# Designing a helical minibinder against an Azospirillum response regulator

How can one protein surface satisfy greasy and charged neighbours at once? Our target, a response regulator from Azospirillum, presents a helix where methionines, an isoleucine and a valine surround an aspartate, with more polar groups nearby. Covering nonpolar side chains is generally favorable, but burying a charge without a partner is costly.

The target sequence: MISVTQAAGRDIPPVPAVEECAGPEGRRTRSLRVLVVEDEAIAAMDLEMMLEVLGHSVCGVLAEGPEAVREAGATRPDLVLMDIRLAGGTDGVEAAHDIRRLYGIRSLFLTAHNDRATLERAAAAQPFAVLTKPYSRNQLRLALDRAAQELDRA

The starting binder, with 88 residues: SRERLRRKREALVDFFKKYSELAKKEKDPEKQDQIVEDGHKILFLISEANKTDDEEEFNGYVRQIKRIIEESTGDKELIRLLEEILAM

A model of the two together, with the target as the first chain:
Amino acid sequence: MISVTQAAGRDIPPVPAVEECAGPEGRRTRSLRVLVVEDEAIAAMDLEMMLEVLGHSVCGVLAEGPEAVREAGATRPDLVLMDIRLAGGTDGVEAAHDIRRLYGIRSLFLTAHNDRATLERAAAAQPFAVLTKPYSRNQLRLALDRAAQELDRA
Amino acid sequence: SRERLRRKREALVDFFKKYSELAKKEKDPEKQDQIVEDGHKILFLISEANKTDDEEEFNGYVRQIKRIIEESTGDKELIRLLEEILAM
Repeated sequence: MISVTQAAGRDIPPVPAVEECAGPEGRRTRSLRVLVVEDEAIAAMDLEMMLEVLGHSVCGVLAEGPEAVREAGATRPDLVLMDIRLAGGTDGVEAAHDIRRLYGIRSLFLTAHNDRATLERAAAAQPFAVLTKPYSRNQLRLALDRAAQELDRA
Repeated sequence: SRERLRRKREALVDFFKKYSELAKKEKDPEKQDQIVEDGHKILFLISEANKTDDEEEFNGYVRQIKRIIEESTGDKELIRLLEEILAM
């Protein structure tokens, strides 16, 4: 069932993997520069640890949407990890829309809530993914891997 | 004082950034998973420490974090940072 078996009659052309993504001992996954927008300090610290462990770098940690729009322009991250609900009633989806419109930078949304109206608004921002809290490190890894693949194809 | 406690809180955040660097550097997947899991315990203690305005209660949480490090990685740099926070 391994790669050799895929060549053995599965008609699966080998898809070039992200170069140097060889797992833990040869961790060569494409490193993303990530802007984190999360208003809960402990949650932000957890995200930073998980991103670092996954081989990515955090280029900023912000708590508010307008600040995120400004900082995305200044730091030009590969993507924004955006909590949909931010302090002060700021709408993370609107910030993501602005960031995409102004800079062409897409978001990966985090949400504690997946009501249909919110998800439809989020989808209009064309995010890489929407993760529902609580999510695992593996779910975050897979979403980021997919985002990296999409960025490589663009 | 309130200013001292504020500086201790900031130092504890900086401590966790260094803890995260340790987790990133670990190459053994099983050891890395344990470091991350212990990191969640540490974040809980930081959360509790941030809720108090009592310096001795804050220091109690820092000592619990120090115990976790001593009983896990034993990393001397991290232990030294926690001792500096206690001594502020």

Nothing here is measured: every structure and outcome comes from a predictive model. Each mutant is built on the best design so far, the current lead, and all swaps are in the binder.

## Phe16→Thr/Ser20→Phe

In the binder's first helix, Phe16 rests against target Met45 and Met49, and Ser20 touches Met49. Next to the starting design, this mutant is predicted to bind far worse. The model finds no reliable way to dock it. Losing the ring at 16 may uncover the methionines, but the paired swaps cannot be separated.

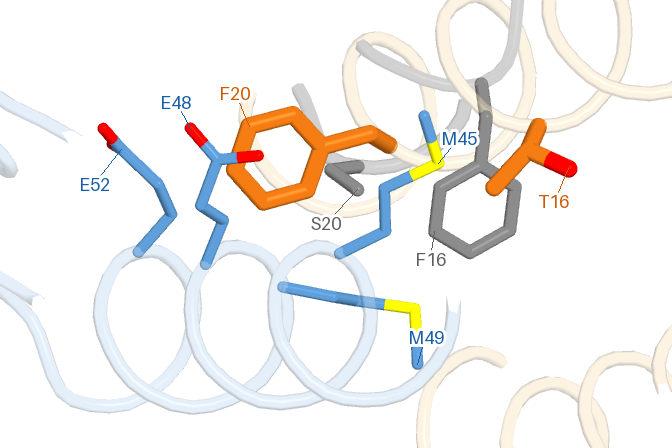
Phe16→Thr/Ser20→Phe near target Met45 and Met49, with old side chains gray, new ones orange and target residues blue. In every panel, a dashed line is a polar contact in that particular model; some don't hold up in repeat predictions, and the text doesn't count them.

## Phe16→Trp

Here the ring lying on target Met45 and Met49 is enlarged. Where this swap is made, predicted affinity slips. Tryptophan touches the same methionines, so the contacts do not explain the loss; perhaps its bulk fits poorly in these surroundings.

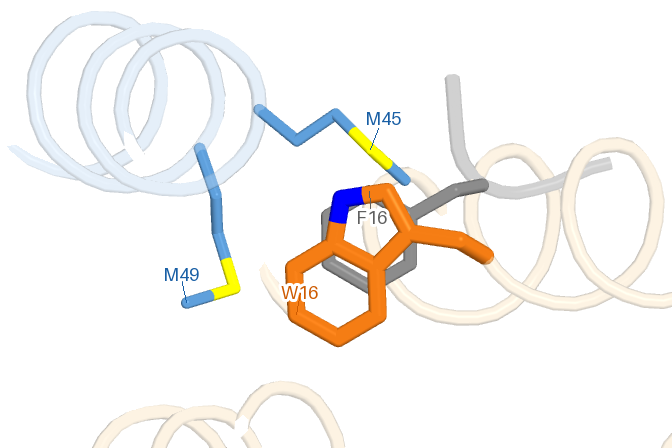
Phe16→Trp beside target Met45 and Met49.

## Ser20→Arg/Ala23→Arg

Binder Ser20 meets target Met49, while Ala23, further along the first helix, grazes target Val53. For this mutant, computed binding deteriorates sharply. No convincing complex emerges, plausibly because long, charged side chains suit this nonpolar patch badly. The starting design remains the current lead.

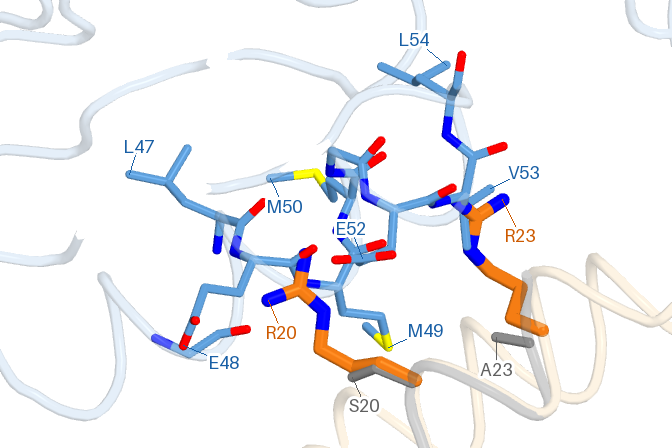
Ser20→Arg/Ala23→Arg, overlaid on the earlier pose, near target Met49, Glu52 and Val53.

## Leu43→Ser

Leu43, in the binder's second helix, lies against target Ile42, Met45 and Asp46. Compared with the current lead, the serine mutant is predicted to bind better, and it takes over.

Ser43 hydrogen-bonds to Asp46, suggesting that a hydroxyl suits the carboxylate better than a hydrocarbon does. The interface also resettles: binder Val13 reaches target Ile42 and Lys17 reaches Met45, while Phe16 trades Met49 for Asp46 and Ser47 leaves Ile42.

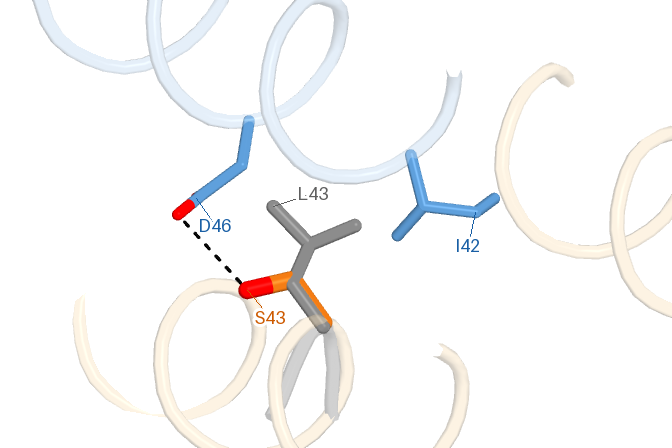
Leu43→Ser beside target Ile42 and Asp46, with the old binder overlaid on the new pose.

## Val36→Ile/His40→Phe

Both positions are in the second helix. Binder Val36 touches target Met50, Val53 and Arg137. Binder His40 hydrogen-bonds to target Asp46 and the backbone of Tyr135, and also contacts Met50 and Ser136.

With these swaps, modelled affinity plunges. The mutant has no dependable docking position. Phenylalanine cannot make histidine's hydrogen bonds, a likely cause, though isoleucine may contribute.

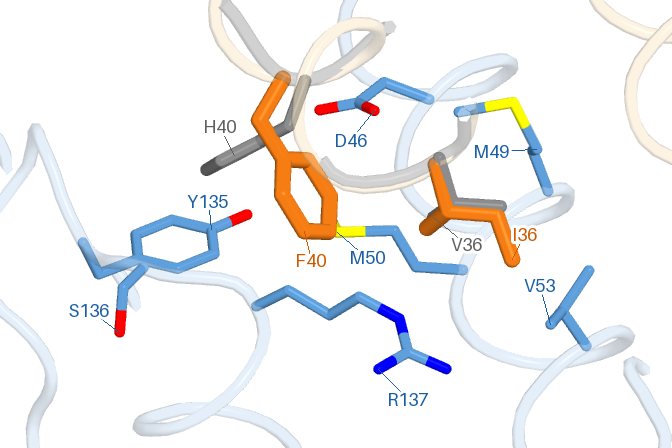
Val36→Ile/His40→Phe, overlaid on the earlier pose, near target Asp46, Met50, Val53 and Tyr135.

## His40→Lys/Leu78→Met

Binder His40 links target Asp46 to the Tyr135 loop; Leu78, in the fourth helix, has no lasting contact with the target. For this mutant, binding is expected to deteriorate.

Lys40 forms a salt bridge with Asp46 and touches Met50 but loses the loop, and Met78 stays out of the interface. Binder Ser43 and Ser47 also lose their hydrogen bonds to target Asp46 and Glu40, respectively. A salt bridge seemingly cannot replace the histidine's network.

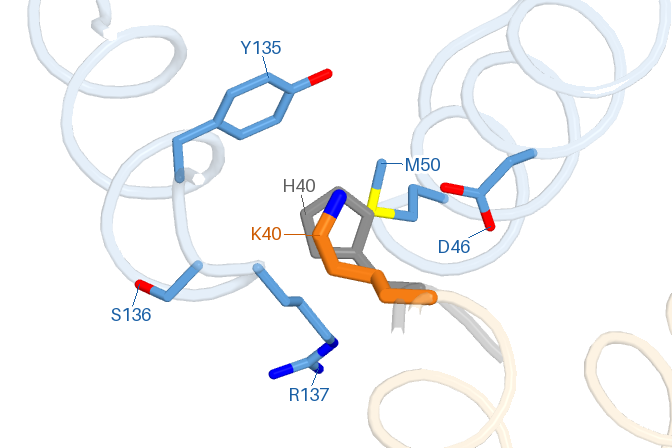
His40→Lys near target Asp46, Met50 and Tyr135.

## Arg9→Phe/His40→Lys

The same swap at the bridging histidine now accompanies one at Arg9, a first-helix residue with no stable target contact. Next to the current lead, this mutant is predicted to bind far worse.

Phe9 only brushes target Ile42, and Lys40 makes glancing contact with Asp46, Met50 and Tyr135. Binder Phe16 regains Met49, but Val13 leaves Ile42 and Ser43 again loses its hydrogen bond. The shared lysine is the natural suspect, though it is never tested alone. The Leu43→Ser design stays ahead.

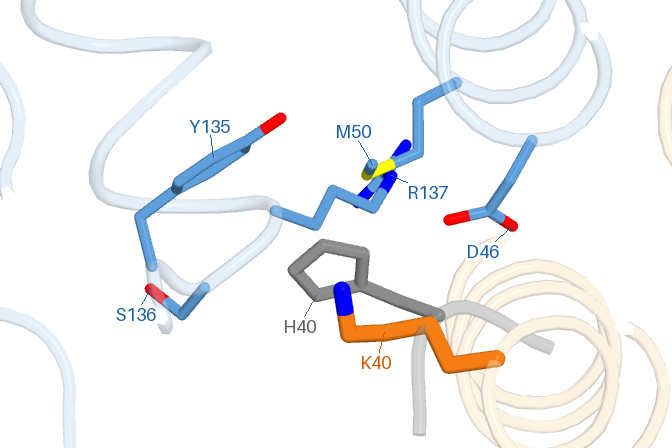
His40→Lys with target Asp46, Met50, Tyr135 and Ser136.

## Phe16→Trp/Glu48→Tyr

In the current lead, binder Phe16 touches target Ile42, Met45 and Asp46, while Glu48, in the second helix, has no consistent partner. Where these swaps are made, predicted affinity climbs, and both are carried forward.

Trp16 keeps those contacts, adds Met49 and hydrogen-bonds to the backbone of Ile42. Tyr48 merely skims target Pro134, but binder Phe44 gains Lys133 and Tyr135. Binder Val13, Lys17 and Ala23 loosen from Ile42, Met45 and Met49, respectively.

Why does tryptophan fare differently now? The smaller residue at 43 may leave it room, or Tyr48 may supply the benefit; no mutant distinguishes these explanations.

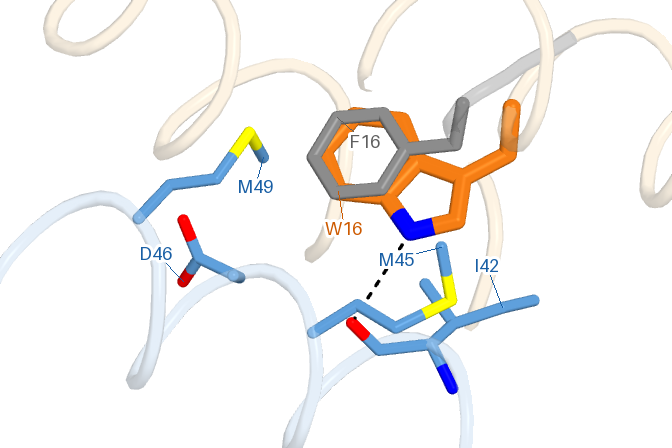
Phe16→Trp among target Ile42, Met45, Asp46 and Met49.

## Asp33→Tyr/Glu37→Tyr

These acids on the binder's second helix each form a salt bridge with target Arg137. For the double tyrosine mutant, computed binding deteriorates severely. Both rings touch Arg137, Tyr33 also meets Val53, and the binder shifts position. Aromatic contact appears a poor substitute for charge pairing here.

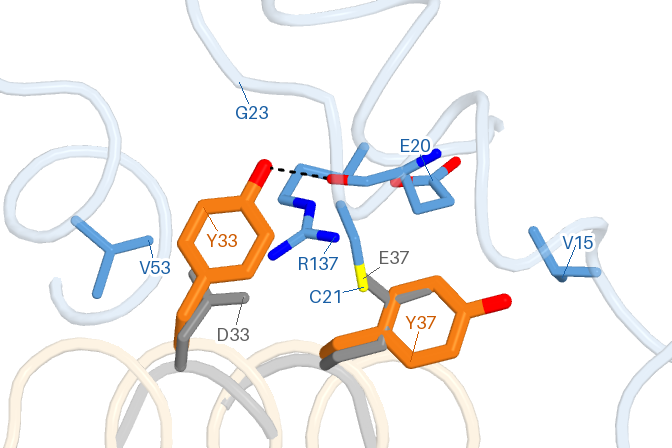
Asp33→Tyr/Glu37→Tyr near target Val53 and Arg137, with the old binder overlaid on the new pose.

## Val36→Ile/His40→Trp

Binder Val36 now lies against target Met49, Met50 and Val53, and His40 still joins Asp46 to the Tyr135 backbone. Against the current lead, this mutant is predicted to bind far worse. The model cannot place it with confidence. Tryptophan can donate a hydrogen bond but probably lacks the size and geometry for histidine's bridge; again, isoleucine may share the blame.

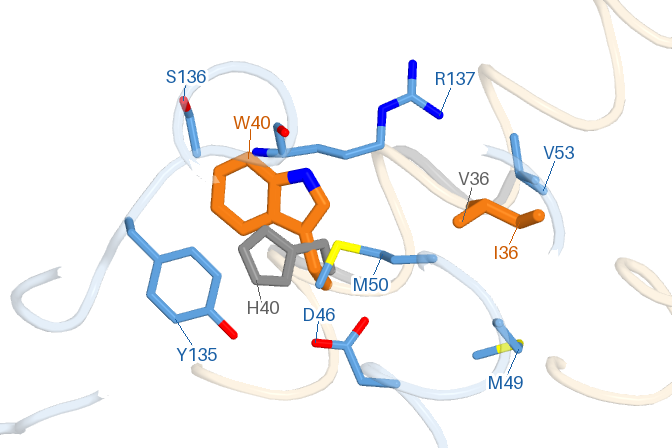
Val36→Ile/His40→Trp, overlaid on the earlier pose, near target Asp46, Met50, Val53 and Tyr135.

## Ala11→Lys

Binder Ala11, in the first helix, makes no regular contact with the target. With lysine here, predicted affinity is roughly preserved, and the swap is not kept. Lys11 also stays clear of the target. Binder Ser47 loses its hydrogen bond to target Glu40, which suggests that this bond matters little.

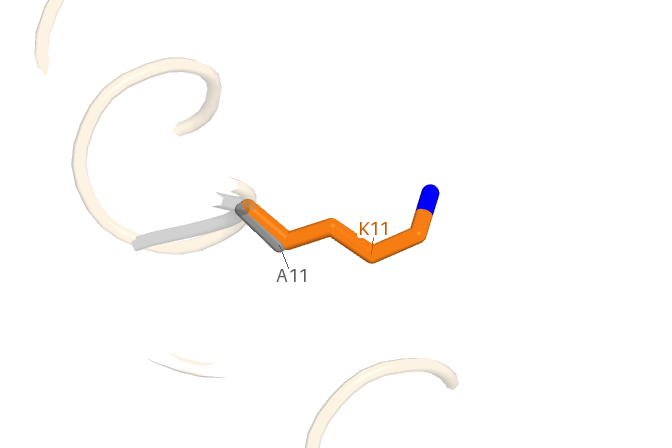
Ala11→Lys, with the old binder overlaid on the new pose and no target residue close enough to draw.

## Asp33→Phe

This swap alters only one of the acids paired with target Arg137. For this mutant, binding is expected to weaken. Phe33 touches target Gly23, Pro24, Val53 and Arg137, but the salt bridge is gone, the binder moves, and its Ser47 releases target Glu40. As with tyrosine, new nonpolar contact apparently fails to repay the lost charge pair.

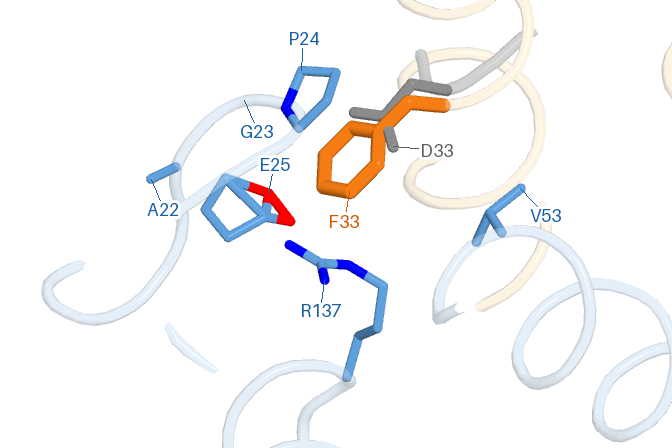
Asp33→Phe near target Gly23, Pro24, Val53 and Arg137, with the old binder overlaid on the new pose.

## Phe44→Met

Phe44, in the binder's second helix, covers the target loop at Lys133, Pro134 and Tyr135. Next to the current lead, the methionine mutant is predicted to bind far worse.

Met44 retains only Pro134. Binder Glu37 loses its salt bridge, Trp16 its hydrogen bond and Val36 its contact with Met49, although Lys24 pairs with target Glu52 and Val36 reaches Arg137. A broad, rigid ring probably supports this loop better than a flexible chain.

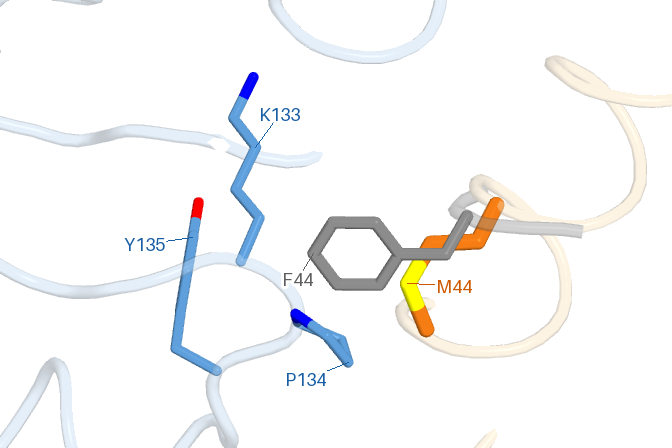
Phe44→Met beside target Lys133, Pro134 and Tyr135.

## Ser20→Phe/Val36→Glu

Binder Ser20 touches target Met49, and Val36 sits against Met49, Met50 and Val53. Where both are swapped, modelled affinity slips, leaving the current lead in place.

Phe20 contacts Met45 and Met49, while Trp16 loses Met49 and its backbone hydrogen bond. Glu36 keeps Met49 and Val53 but loses Met50. A carboxylate on this greasy surface may be costly, or Phe20 may crowd the tryptophan.

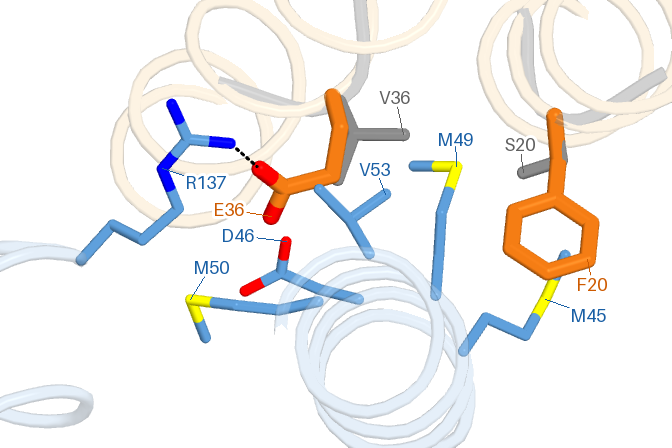
Ser20→Phe/Val36→Glu near target Met45, Met49, Met50 and Val53, with the old binder overlaid on the new pose.

## Val13→Ala/Gly39→Leu

Val13, in the binder's first helix, only grazes target Ile42, and Gly39, in the second, just reaches Asp46. For this mutant, predicted binding improves, and it becomes the current lead.

Leu39 settles against target Met49, Ala13 against Ile42, and binder Lys17 against Ile42 and Met45. Trp16 and Ser20 give up Met49, and Trp16 loses its backbone hydrogen bond, so that bond seems dispensable. Leucine may cover the methionine well while alanine permits a closer approach, but neither is tested alone.

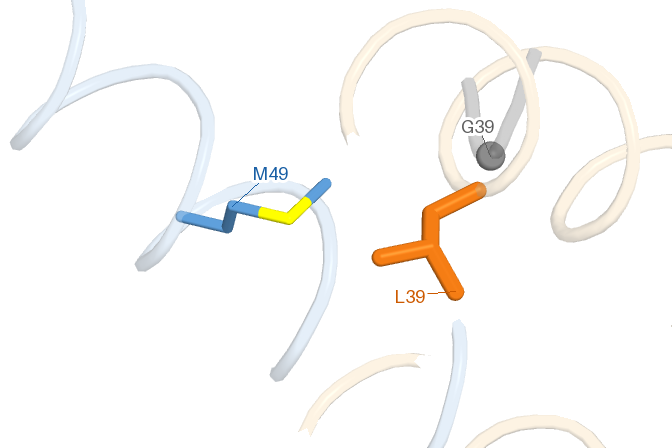
Gly39→Leu beside target Met49, with the old binder overlaid on the new pose.

## What this target wants from a binder

The best design overall carries Val13→Ala/Phe16→Trp/Gly39→Leu/Leu43→Ser/Glu48→Tyr. It is predicted to bind far better than the start, with a confidently modelled interface.

Its sequence: SRERLRRKREALADFWKKYSELAKKEKDPEKQDQIVEDLHKISFLISYANKTDDEEEFNGYVRQIKRIIEESTGDKELIRLLEEILAM

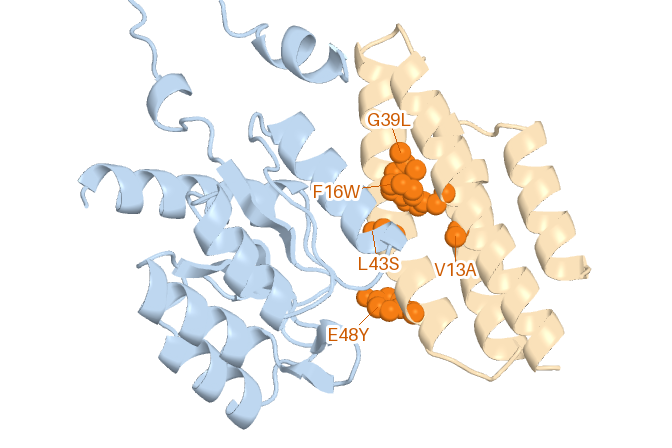
The final complex, with the target pale blue, the binder pale orange and side chains that differ from the start as orange spheres.

The predictions favor a polar centre: binder His40 joining target Asp46 to the Tyr135 backbone, and a small hydroxyl at binder position 43 also serving Asp46. Around it they favor nonpolar cover, with binder Ala13, Trp16, Ile46 and Lys17 at target Ile42 or Met45, and Val36 and Leu39 over the Met49 and Val53 patch. Tryptophan is favored only in the company of Ser43 and Tyr48.

At the edges, the predictions favor an aromatic ring at binder position 44 against the target's Lys133 to Tyr135 loop, and acids at 33 and 37 facing target Arg137. Binder Ser47 and Lys51 also meet target Glu40, though neither is swapped.

The models argue against trading those acids for rings or Phe44 for methionine. On the weaker evidence of paired swaps, they also discourage replacing His40 and placing new charges at binder positions 20, 23 or 36, against the target's nonpolar patch.